Antibody Fv design against the Clostridium putative DNA-invertase from lambdoid prophage Rac

The target is the putative DNA-invertase from lambdoid prophage Rac, from Clostridium: MIYGYMRISTKKEKQTTDRQKITLETYAKGNKFKFDKIVEERVSGAVIAEKREVYSDLKAKTLRKNDILIITDLDRLGRDADDIISELKELKSRGIRVIALDIPYMNKWQKLMDSSLYNMIIDIVITLKAHMAQQEREKMVERIN

The starting Fv, numbered sequentially along each chain: VH: QVQLQESGAEVMKPGASVKISCKATGYTFADHWMEWVKQRPGHGLEWIGEIRLNLGKIYYNEKFKGKATFTADTSSNTAYMQLSSLTSEDSAVYYCARFAYYLDYWGQGTTLTVSS VL: DIELTQSPATLSVTPGDSVSLSCRASQSVEDGLHWYQQKSHESPRLLIKYVDQLESGIPSRFSGSGSGTDFTLSINSVETEDFGMYFCQQQYGRKATFGGGTKLEIK

Predicted structure:
């Protein structure tokens, strides 16, 4: 089963909603599949993933092993790098594939269908995200000091 | 229609324990975060913690760890908060509230008075 | 922990006056700030969500503004039913925190 998730800002940016939907549907058309469902949630990006009711319900009640979750940007998955990393690890441990269209190698449909290659790609993304988040925290500490 | 009905006012002695209930109607409370909030007279609102039963998640404000304990009963659609080792500082009004990215429905409040 | 500082603590006004209540966060909460009204002997009521979005059933004389760390609740032409406590609340993190409140009272 293939699902799309759109997190839409609570700010009045109606064009953003259309762009995410167009991007997801264009990706599906280009790769000759159809979404089984696309869900949307209007919520502030400051809310952690666990407190996003639509996403949490999709994750708990709908997503199953071997399902695919597609998002336009990796930052739709959580509030910050640590939140996103936690979500990626959980979904990976459940055998759910995440495709983020803004991340190189996380947007190549045929490559991501190979389980071995997918697991390597997702592990690389998690490692890089963790390193980048650590660097930002160290820079913030240096500026405060 | 969504409604949160709390248990009635309580008068307790220091050192006792009390259990406050919050019965939800109009929705399945276990599918949503339930927030617990303390208000002392003339003071602001203080977040105690939250529970989402179907995710198996409970979080407490550090200030209330060891003081408050959240439980729930899905068959009665009711959340519970137990306060232990009561002191005069625990005298307050206690609210349950539903999280929907903000707190959209509140219980009527449970007044707890701790006196000798 | 994020702290919310509301000012003034008390605001004494005559019905018909226009007022502004301030809420300042110790760090950015983006647009995750909400306002509640609490009248005497009642539970809090959601007034404004996400800085500036009026909750259904709230009169249009209420408005909110701000971003990041600095937020304002405005009441245009205060009515007698508006007296009471006003709280801001942030939901940026897991821990919901509330401001200390502003008491709006009749002069």
């Amino acid at each position: 089963m293939i699902y799309g998730y759109m997190r839409i800002s609570t700010k009045k940016e109606k064009q953003t909603t259309d762009r995410q939907k167009i991007t997801l549907e264009t990706y599906a058309k280009g790769n000759k599949f159809k979404f089984d469902k696309i869900v949307e949630e209007r919520v502030s990006g400051a809310v952690i993933a666990e407190k996003r009711e639509v996403y949490s319900d999709l994750k708990a009640k709908t997503l199953r092993k071997n399902d695919i979750l597609i998002i336009t940007d990796l930052d739709r998955l959580g509030r910050d790098a640590d939140d996103i990393i936690s979500e990626l690890k959980e979904l990976k441990s459940r055998g759910i594939r995440v495709i983020a269209l803004d991340i190189p190698y996380m947007n190549k449909w045929q490559k991501l269908m190979d389980s071995s290659l997918y697991n390597m790609i997702i592990d690389i993304v998690i490692t890089l995200k963790a390193h980048m988040a650590q660097q930002e925290r160290e820079k913030m500490v240096e500026r405060i000091n | 229609q969504v409604q949160l009905q709390e248990s009635g006012a309580e008068v307790m002695k220091p050192g006792a324990s009390v259990k406050i209930s919050c019965k939800a109607t109009g929705y399945t409370f276990a599918d949503h975060w339930m927030e617990w909030v303390k208000q002392r007279p003339g003071h602001g609102l203080e977040w105690i913690g939250e529970i989402r039963l179907n995710l198996g998640k409970i979080y407490y404000n550090e200030k209330f760890k060891g003081k408050a304990t959240f439980t729930a009963d899905t068959s009665s659609n009711t959340a519970y908060m137990q306060l232990s080792s009561l002191t005069s500082e625990d005298s307050a009004v206690y609210y349950c509230a539903r999280f929907a990215y903000y707190l959209d429905y509140w219980g009527q409040g449970t007044t707890l008075t701790v006196s000798s | 922990d994020i702290e919310l500082t509301q000012s003034p603590a008390t605001l004494s006004v005559t019905p018909g006056d226009s007022v502004s209540l301030s809420c300042r966060a110790s760090q950015s909460v983006e647009d995750g700030l909400h306002w509640y009204q609490q009248k005497s002997h009642e539970s809090p009521r959601l007034l404004i969500k996400y800085v500036d979005q009026l909750e259904s059933g709230i009169p249009s004389r209420f408005s909110g503004s701000g971003s990041g760390t600095d937020f304002t609740l405005s009441i245009n032409s205060v009515e007698t039913e508006d007296f009471g406590m006003y709280f801001c609340q942030q939901q940026y993190g897991r821990k919901a925190t509330f401001g200390g409140g502003t008491k709006l009272e009749i002069k």

All structures and changes in binding described here are computed predictions, not measurements.

The first mutant is heavy E35->R/light G93->N. In the starting design, which is the initial template, heavy E35 forms a salt bridge with target K51, and light G93 grazes target R79. Predicted binding strength is lower than for the template. No reliable pose emerges. An arginine facing a lysine should be repulsive, although the two substitutions cannot be judged separately.

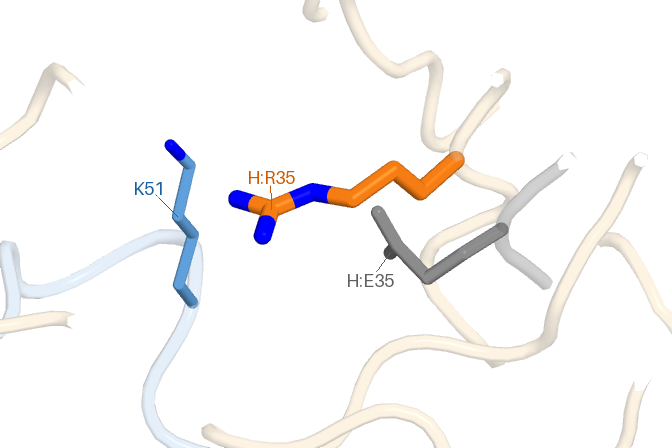
Heavy E35->R beside target K51, with the old side chain gray, the new one orange and target residues blue. Only one of the repeated predictions is pictured each time, with dashes for its possible hydrogen bonds; some don't hold up in repeat predictions, and the text doesn't count them.

Heavy D31->Y replaces a CDR-H1 aspartate that pairs with target K61. The substitution is expected to leave the Fv binding less tightly. The tyrosine's placement is uncertain, but a neutral ring cannot keep the salt bridge, which may explain the loss.

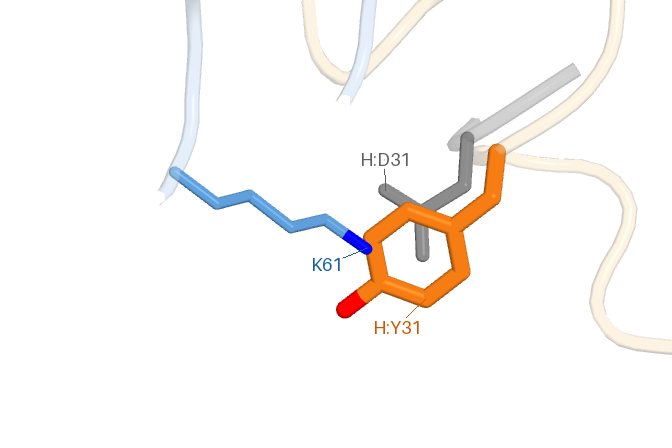
Heavy D31->Y beside target K61.

Light G93->Y changes only the CDR-L3 glycine that grazes target R79. Following this substitution, the target is predicted to be bound worse than by the template. The mutant has no dependable pose; a large ring may simply not fit this part of the loop.

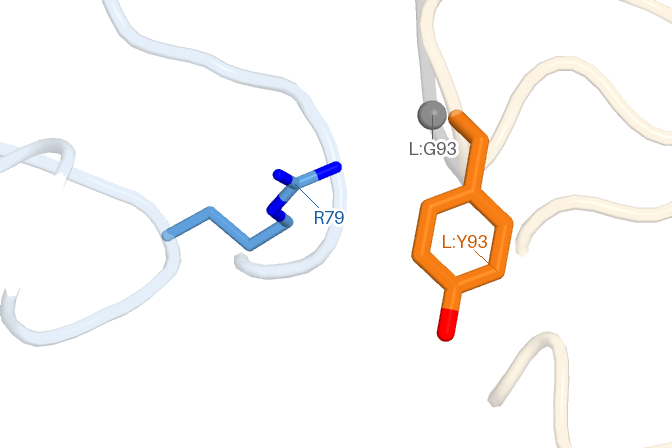
Light G93->Y overlaid on the template's pose, with target R79.

Heavy T28->N/light G93->S alters the same glycine along with a CDR-H1 threonine that makes no lasting target contact. Computed binding strength is higher, and this mutant becomes the template. Heavy N28 still has no steady partner, and light S93 only brushes target R79. Elsewhere, heavy D31 comes near the like-charged target D57, and light R94 stops packing against target I48. These contacts do not explain the gain, and neither substitution can be credited alone.

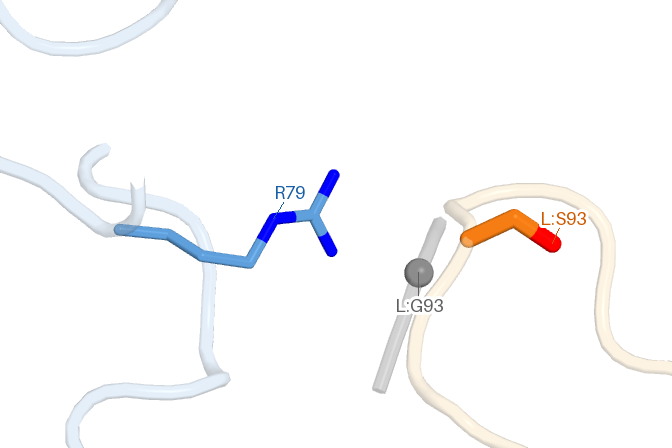
Light G93->S beside target R79.

Heavy F99->S/light D31->P replaces a CDR-H3 ring lying against target K51 and a CDR-L1 aspartate hydrogen-bonded to target S44. The pair is predicted to leave the Fv binding far less tightly. The complex cannot be modelled with confidence. Serine would cover little of the lysine, and proline cannot make the aspartate's side-chain hydrogen bond, so either could contribute.

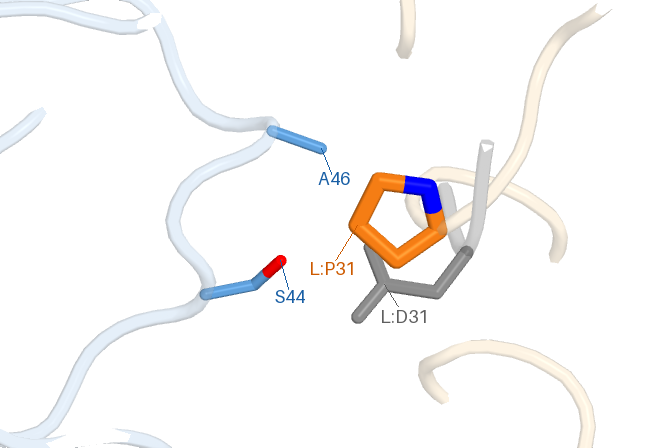
Light D31->P overlaid on the template's pose, with target S44 and A46.

In heavy H32->Y/light R94->F, the outgoing histidine hydrogen-bonds to and rests against target E53, and the outgoing arginine forms a salt bridge with target E50. The target is expected to be bound far worse than by the template. No trustworthy pose is available, but neutral aromatic rings are plausibly poor partners for these two carboxylates.

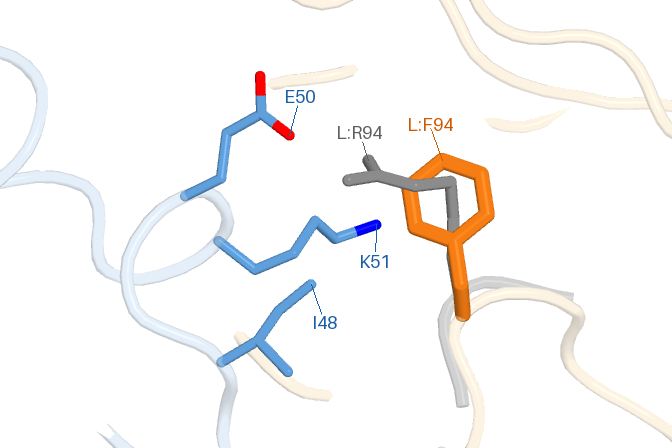
Light R94->F overlaid on the template's pose, with target I48, E50 and K51.

Light D31->N/S93->Y changes the hydrogen-bond partner of target S44 and the serine at the edge of target R79. Predicted binding strength is far lower than for the template, and the new contacts are unresolved. Tyrosine at light 93 is already unfavorable alone, so its bulk is a suspect, though removing the charge at light 31 may also matter.

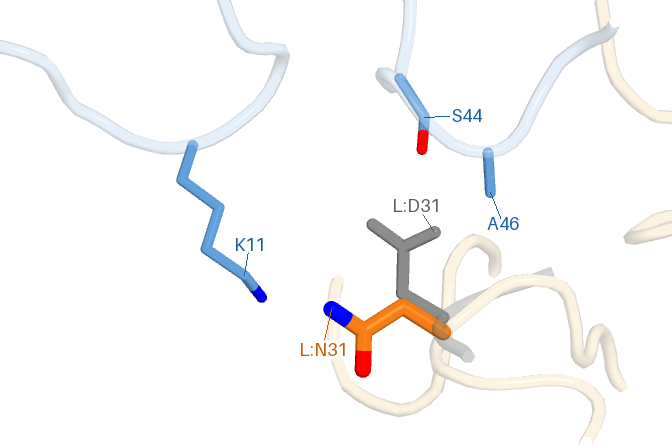
Light D31->N overlaid on the template's pose, with target K11, S44 and A46.

Heavy N54->K replaces a CDR-H2 asparagine in faint contact with target K61. The substitution is computed to leave the Fv binding less tightly. There is no settled pose, but repulsion between the two lysines is a reasonable guess.

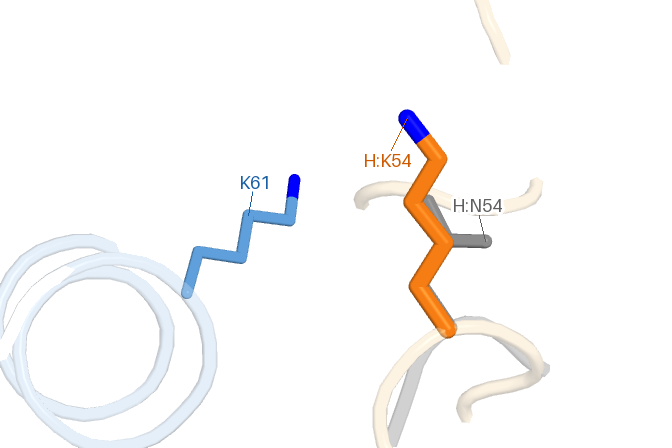
Heavy N54->K beside target K61.

Heavy H32->K changes the CDR-H1 histidine that hydrogen-bonds to and rests against target E53. Following this substitution, the target is predicted to be bound far better, and the mutant becomes the template. Heavy K32 forms a salt bridge with target E53. Heavy N54 and L55 settle against target A60, and heavy D31 no longer sits close to target D57. On the other hand, heavy K57 approaches the like-charged target K59, and packing is lost between heavy Y59 and target E50 and between light Y50 and target T10. The likely source of the gain is a full positive charge facing the glutamate, which histidine carries only part of the time and tyrosine lacks.

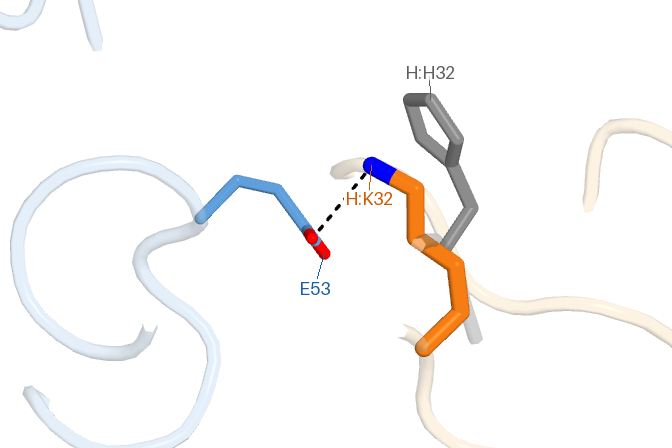
Heavy H32->K beside target E53.

Heavy L55->M/light E30->G replaces residues that lie against target A60 and A46, respectively. Modelled binding strength is far lower than for the template. The mutant cannot be placed reliably. Glycine removes the side chain next to one alanine, and the more flexible methionine may fit the other less well, but their shares of the loss are unknown.

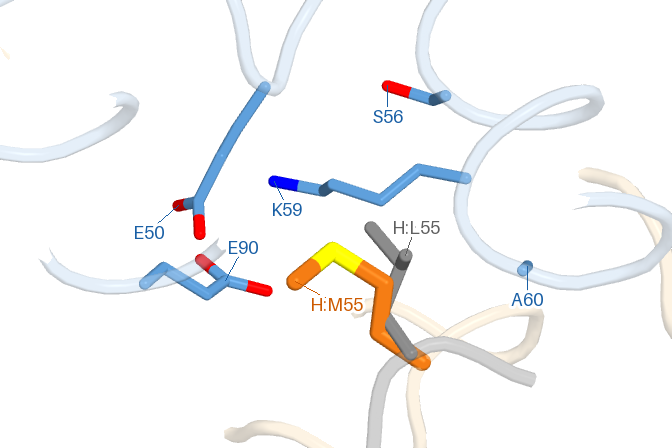
Heavy L55->M overlaid on the template's pose, with target E50, S56, K59, A60 and E90.

Heavy Y101->T replaces a CDR-H3 tyrosine that hydrogen-bonds to target E41 and packs against target E41, V43 and E53. The substitution is expected to leave the Fv binding about as tightly, and the template keeps its tyrosine. The threonine only skims target K51 and E53, while heavy R52 gains a hydrogen bond to target S56. That bond may compensate, or the ring may contribute less than its contacts suggest.

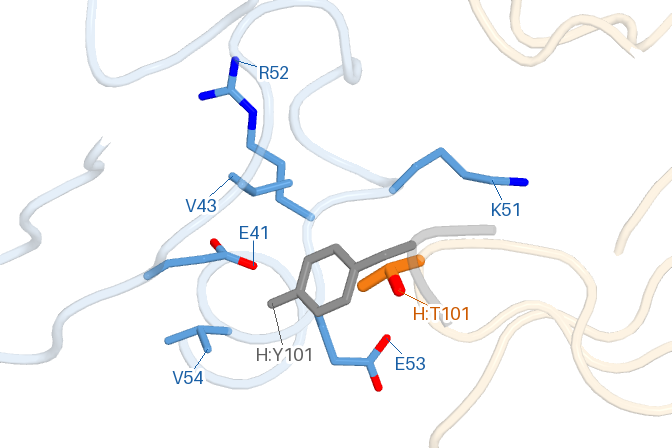
Heavy Y101->T among target E41, V43, K51, R52, E53 and V54.

Heavy F99->K changes only the ring lying against target K51. With this substitution, the target is predicted to be bound far worse than by the template. No firm pose results. The likely cost is twofold: target K51 loses a nonpolar surface for its aliphatic stem and gains a positively charged neighbor.

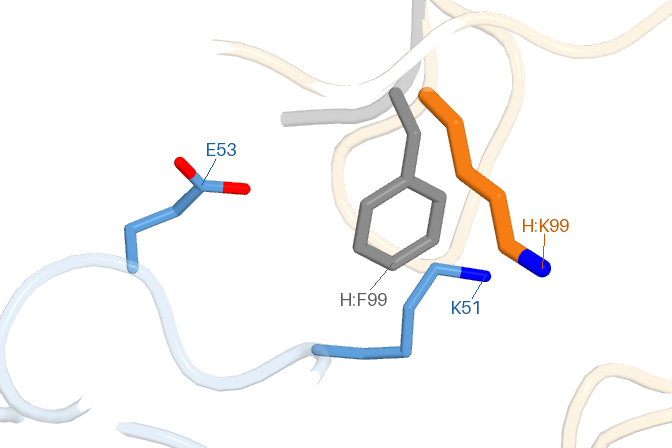
Heavy F99->K overlaid on the template's pose, with target K51 and E53.

Light E30->D shortens the CDR-L1 glutamate resting against target A46. Predicted binding strength is about level with the template, which stays unchanged. The aspartate packs against the same alanine, suggesting that this contact does not need the extra methylene.

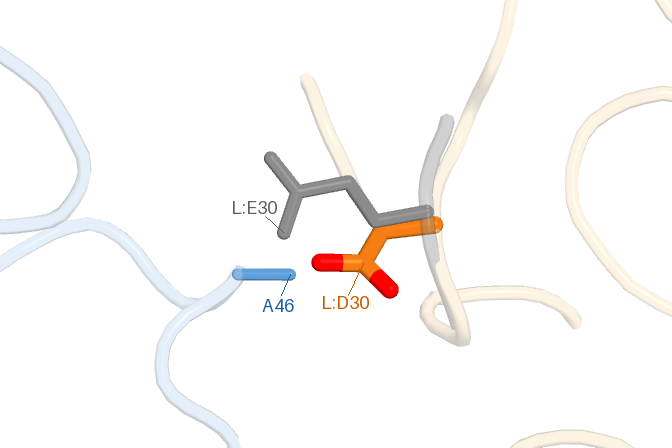
Light E30->D beside target A46.

Heavy E35->R/light S93->G replaces a salt-bridge partner of target K51 and returns the serine brushing target R79 to glycine. The pair is computed to leave the Fv binding far less tightly. Heavy R35 now puts its positive charge near target K51, while light G93 still grazes target R79. Heavy K57 loses both a salt bridge with target E90 and its proximity to target K59, and heavy Y59 regains packing against target E50. The charge reversal is the likelier cause and fits both mutants carrying it, although neither isolates it.

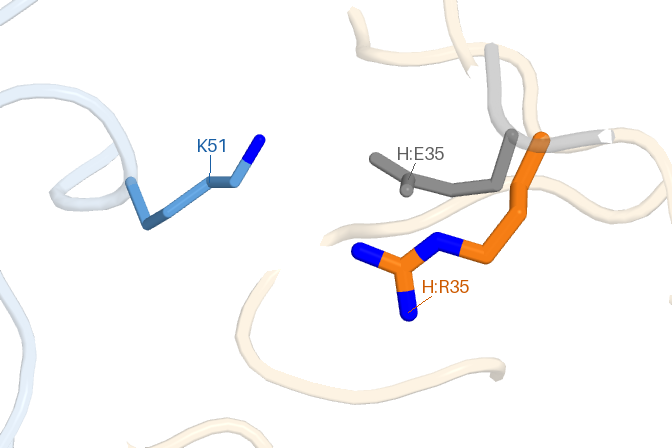
Heavy E35->R beside target K51.

Heavy F99->M/Y101->F changes the ring against target K51 and the tyrosine contacting target E41, V43 and E53. Following these substitutions, the target is expected to be bound far worse than by the template. The methionine hardly reaches target K51. Heavy F101 lies against target V43, V47, K51 and E53, without the hydrogen bond to target E41. Heavy E35 loses its salt bridge with target K51, light Y50 stops packing against target S44, and heavy K57 is no longer near target K59. Since threonine is tolerated at heavy 101, disturbed packing around target K51 seems a better explanation than the missing hydroxyl, though either substitution could cause it.

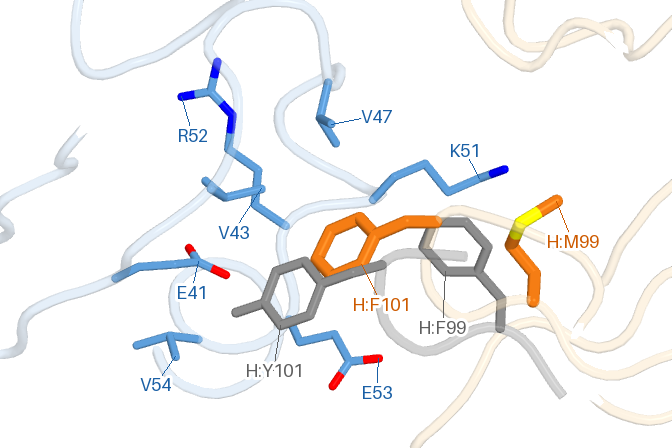
Heavy F99->M/Y101->F among target E41, V43, V47, K51, R52, E53 and V54.

The best design overall carries heavy T28->N/H32->K and light G93->S. It is predicted to bind far better than the starting Fv, with moderate confidence in the modelled interface.

Its sequence: VH: QVQLQESGAEVMKPGASVKISCKATGYNFADKWMEWVKQRPGHGLEWIGEIRLNLGKIYYNEKFKGKATFTADTSSNTAYMQLSSLTSEDSAVYYCARFAYYLDYWGQGTTLTVSS VL: DIELTQSPATLSVTPGDSVSLSCRASQSVEDGLHWYQQKSHESPRLLIKYVDQLESGIPSRFSGSGSGTDFTLSINSVETEDFGMYFCQQQYSRKATFGGGTKLEIK

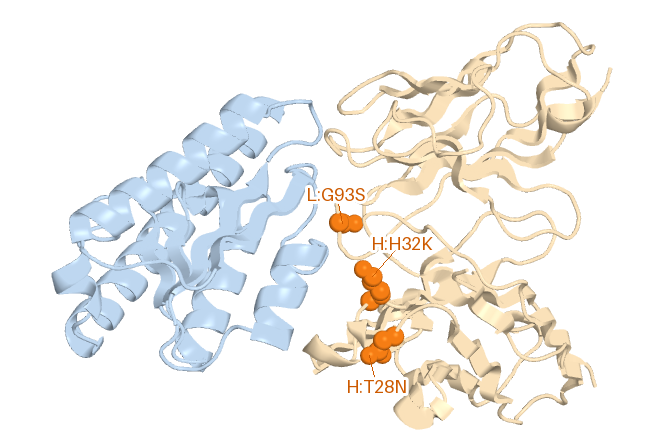
The whole final complex, with the target pale blue, the Fv pale orange and side chains that differ from the start as orange spheres.

The predictions favor a binder that matches this target's mixed charges one by one. The clearest gain comes from lysine at heavy 32, opposite target E53. Target K51 is best served by the acids at heavy E35 and E50 together with the rings of heavy W33 and F99, and target K61 by the acid at heavy D31. In the model, heavy R52 also pairs with target E53 and D57, and heavy K57 and light R94 with target E50, though no single substitution tests these pairs.

Around that center, the predictions favor keeping heavy N54 and L55 against target A60, light D31 at target S44, and a small residue such as serine at light 93. Light 30 accepts either acid, and heavy 101 accepts threonine as well as tyrosine. They argue against positive charge at heavy 35, 54 or 99, all near target lysines, against tyrosine at heavy 31 or light 93, and against giving up the ring at heavy 99.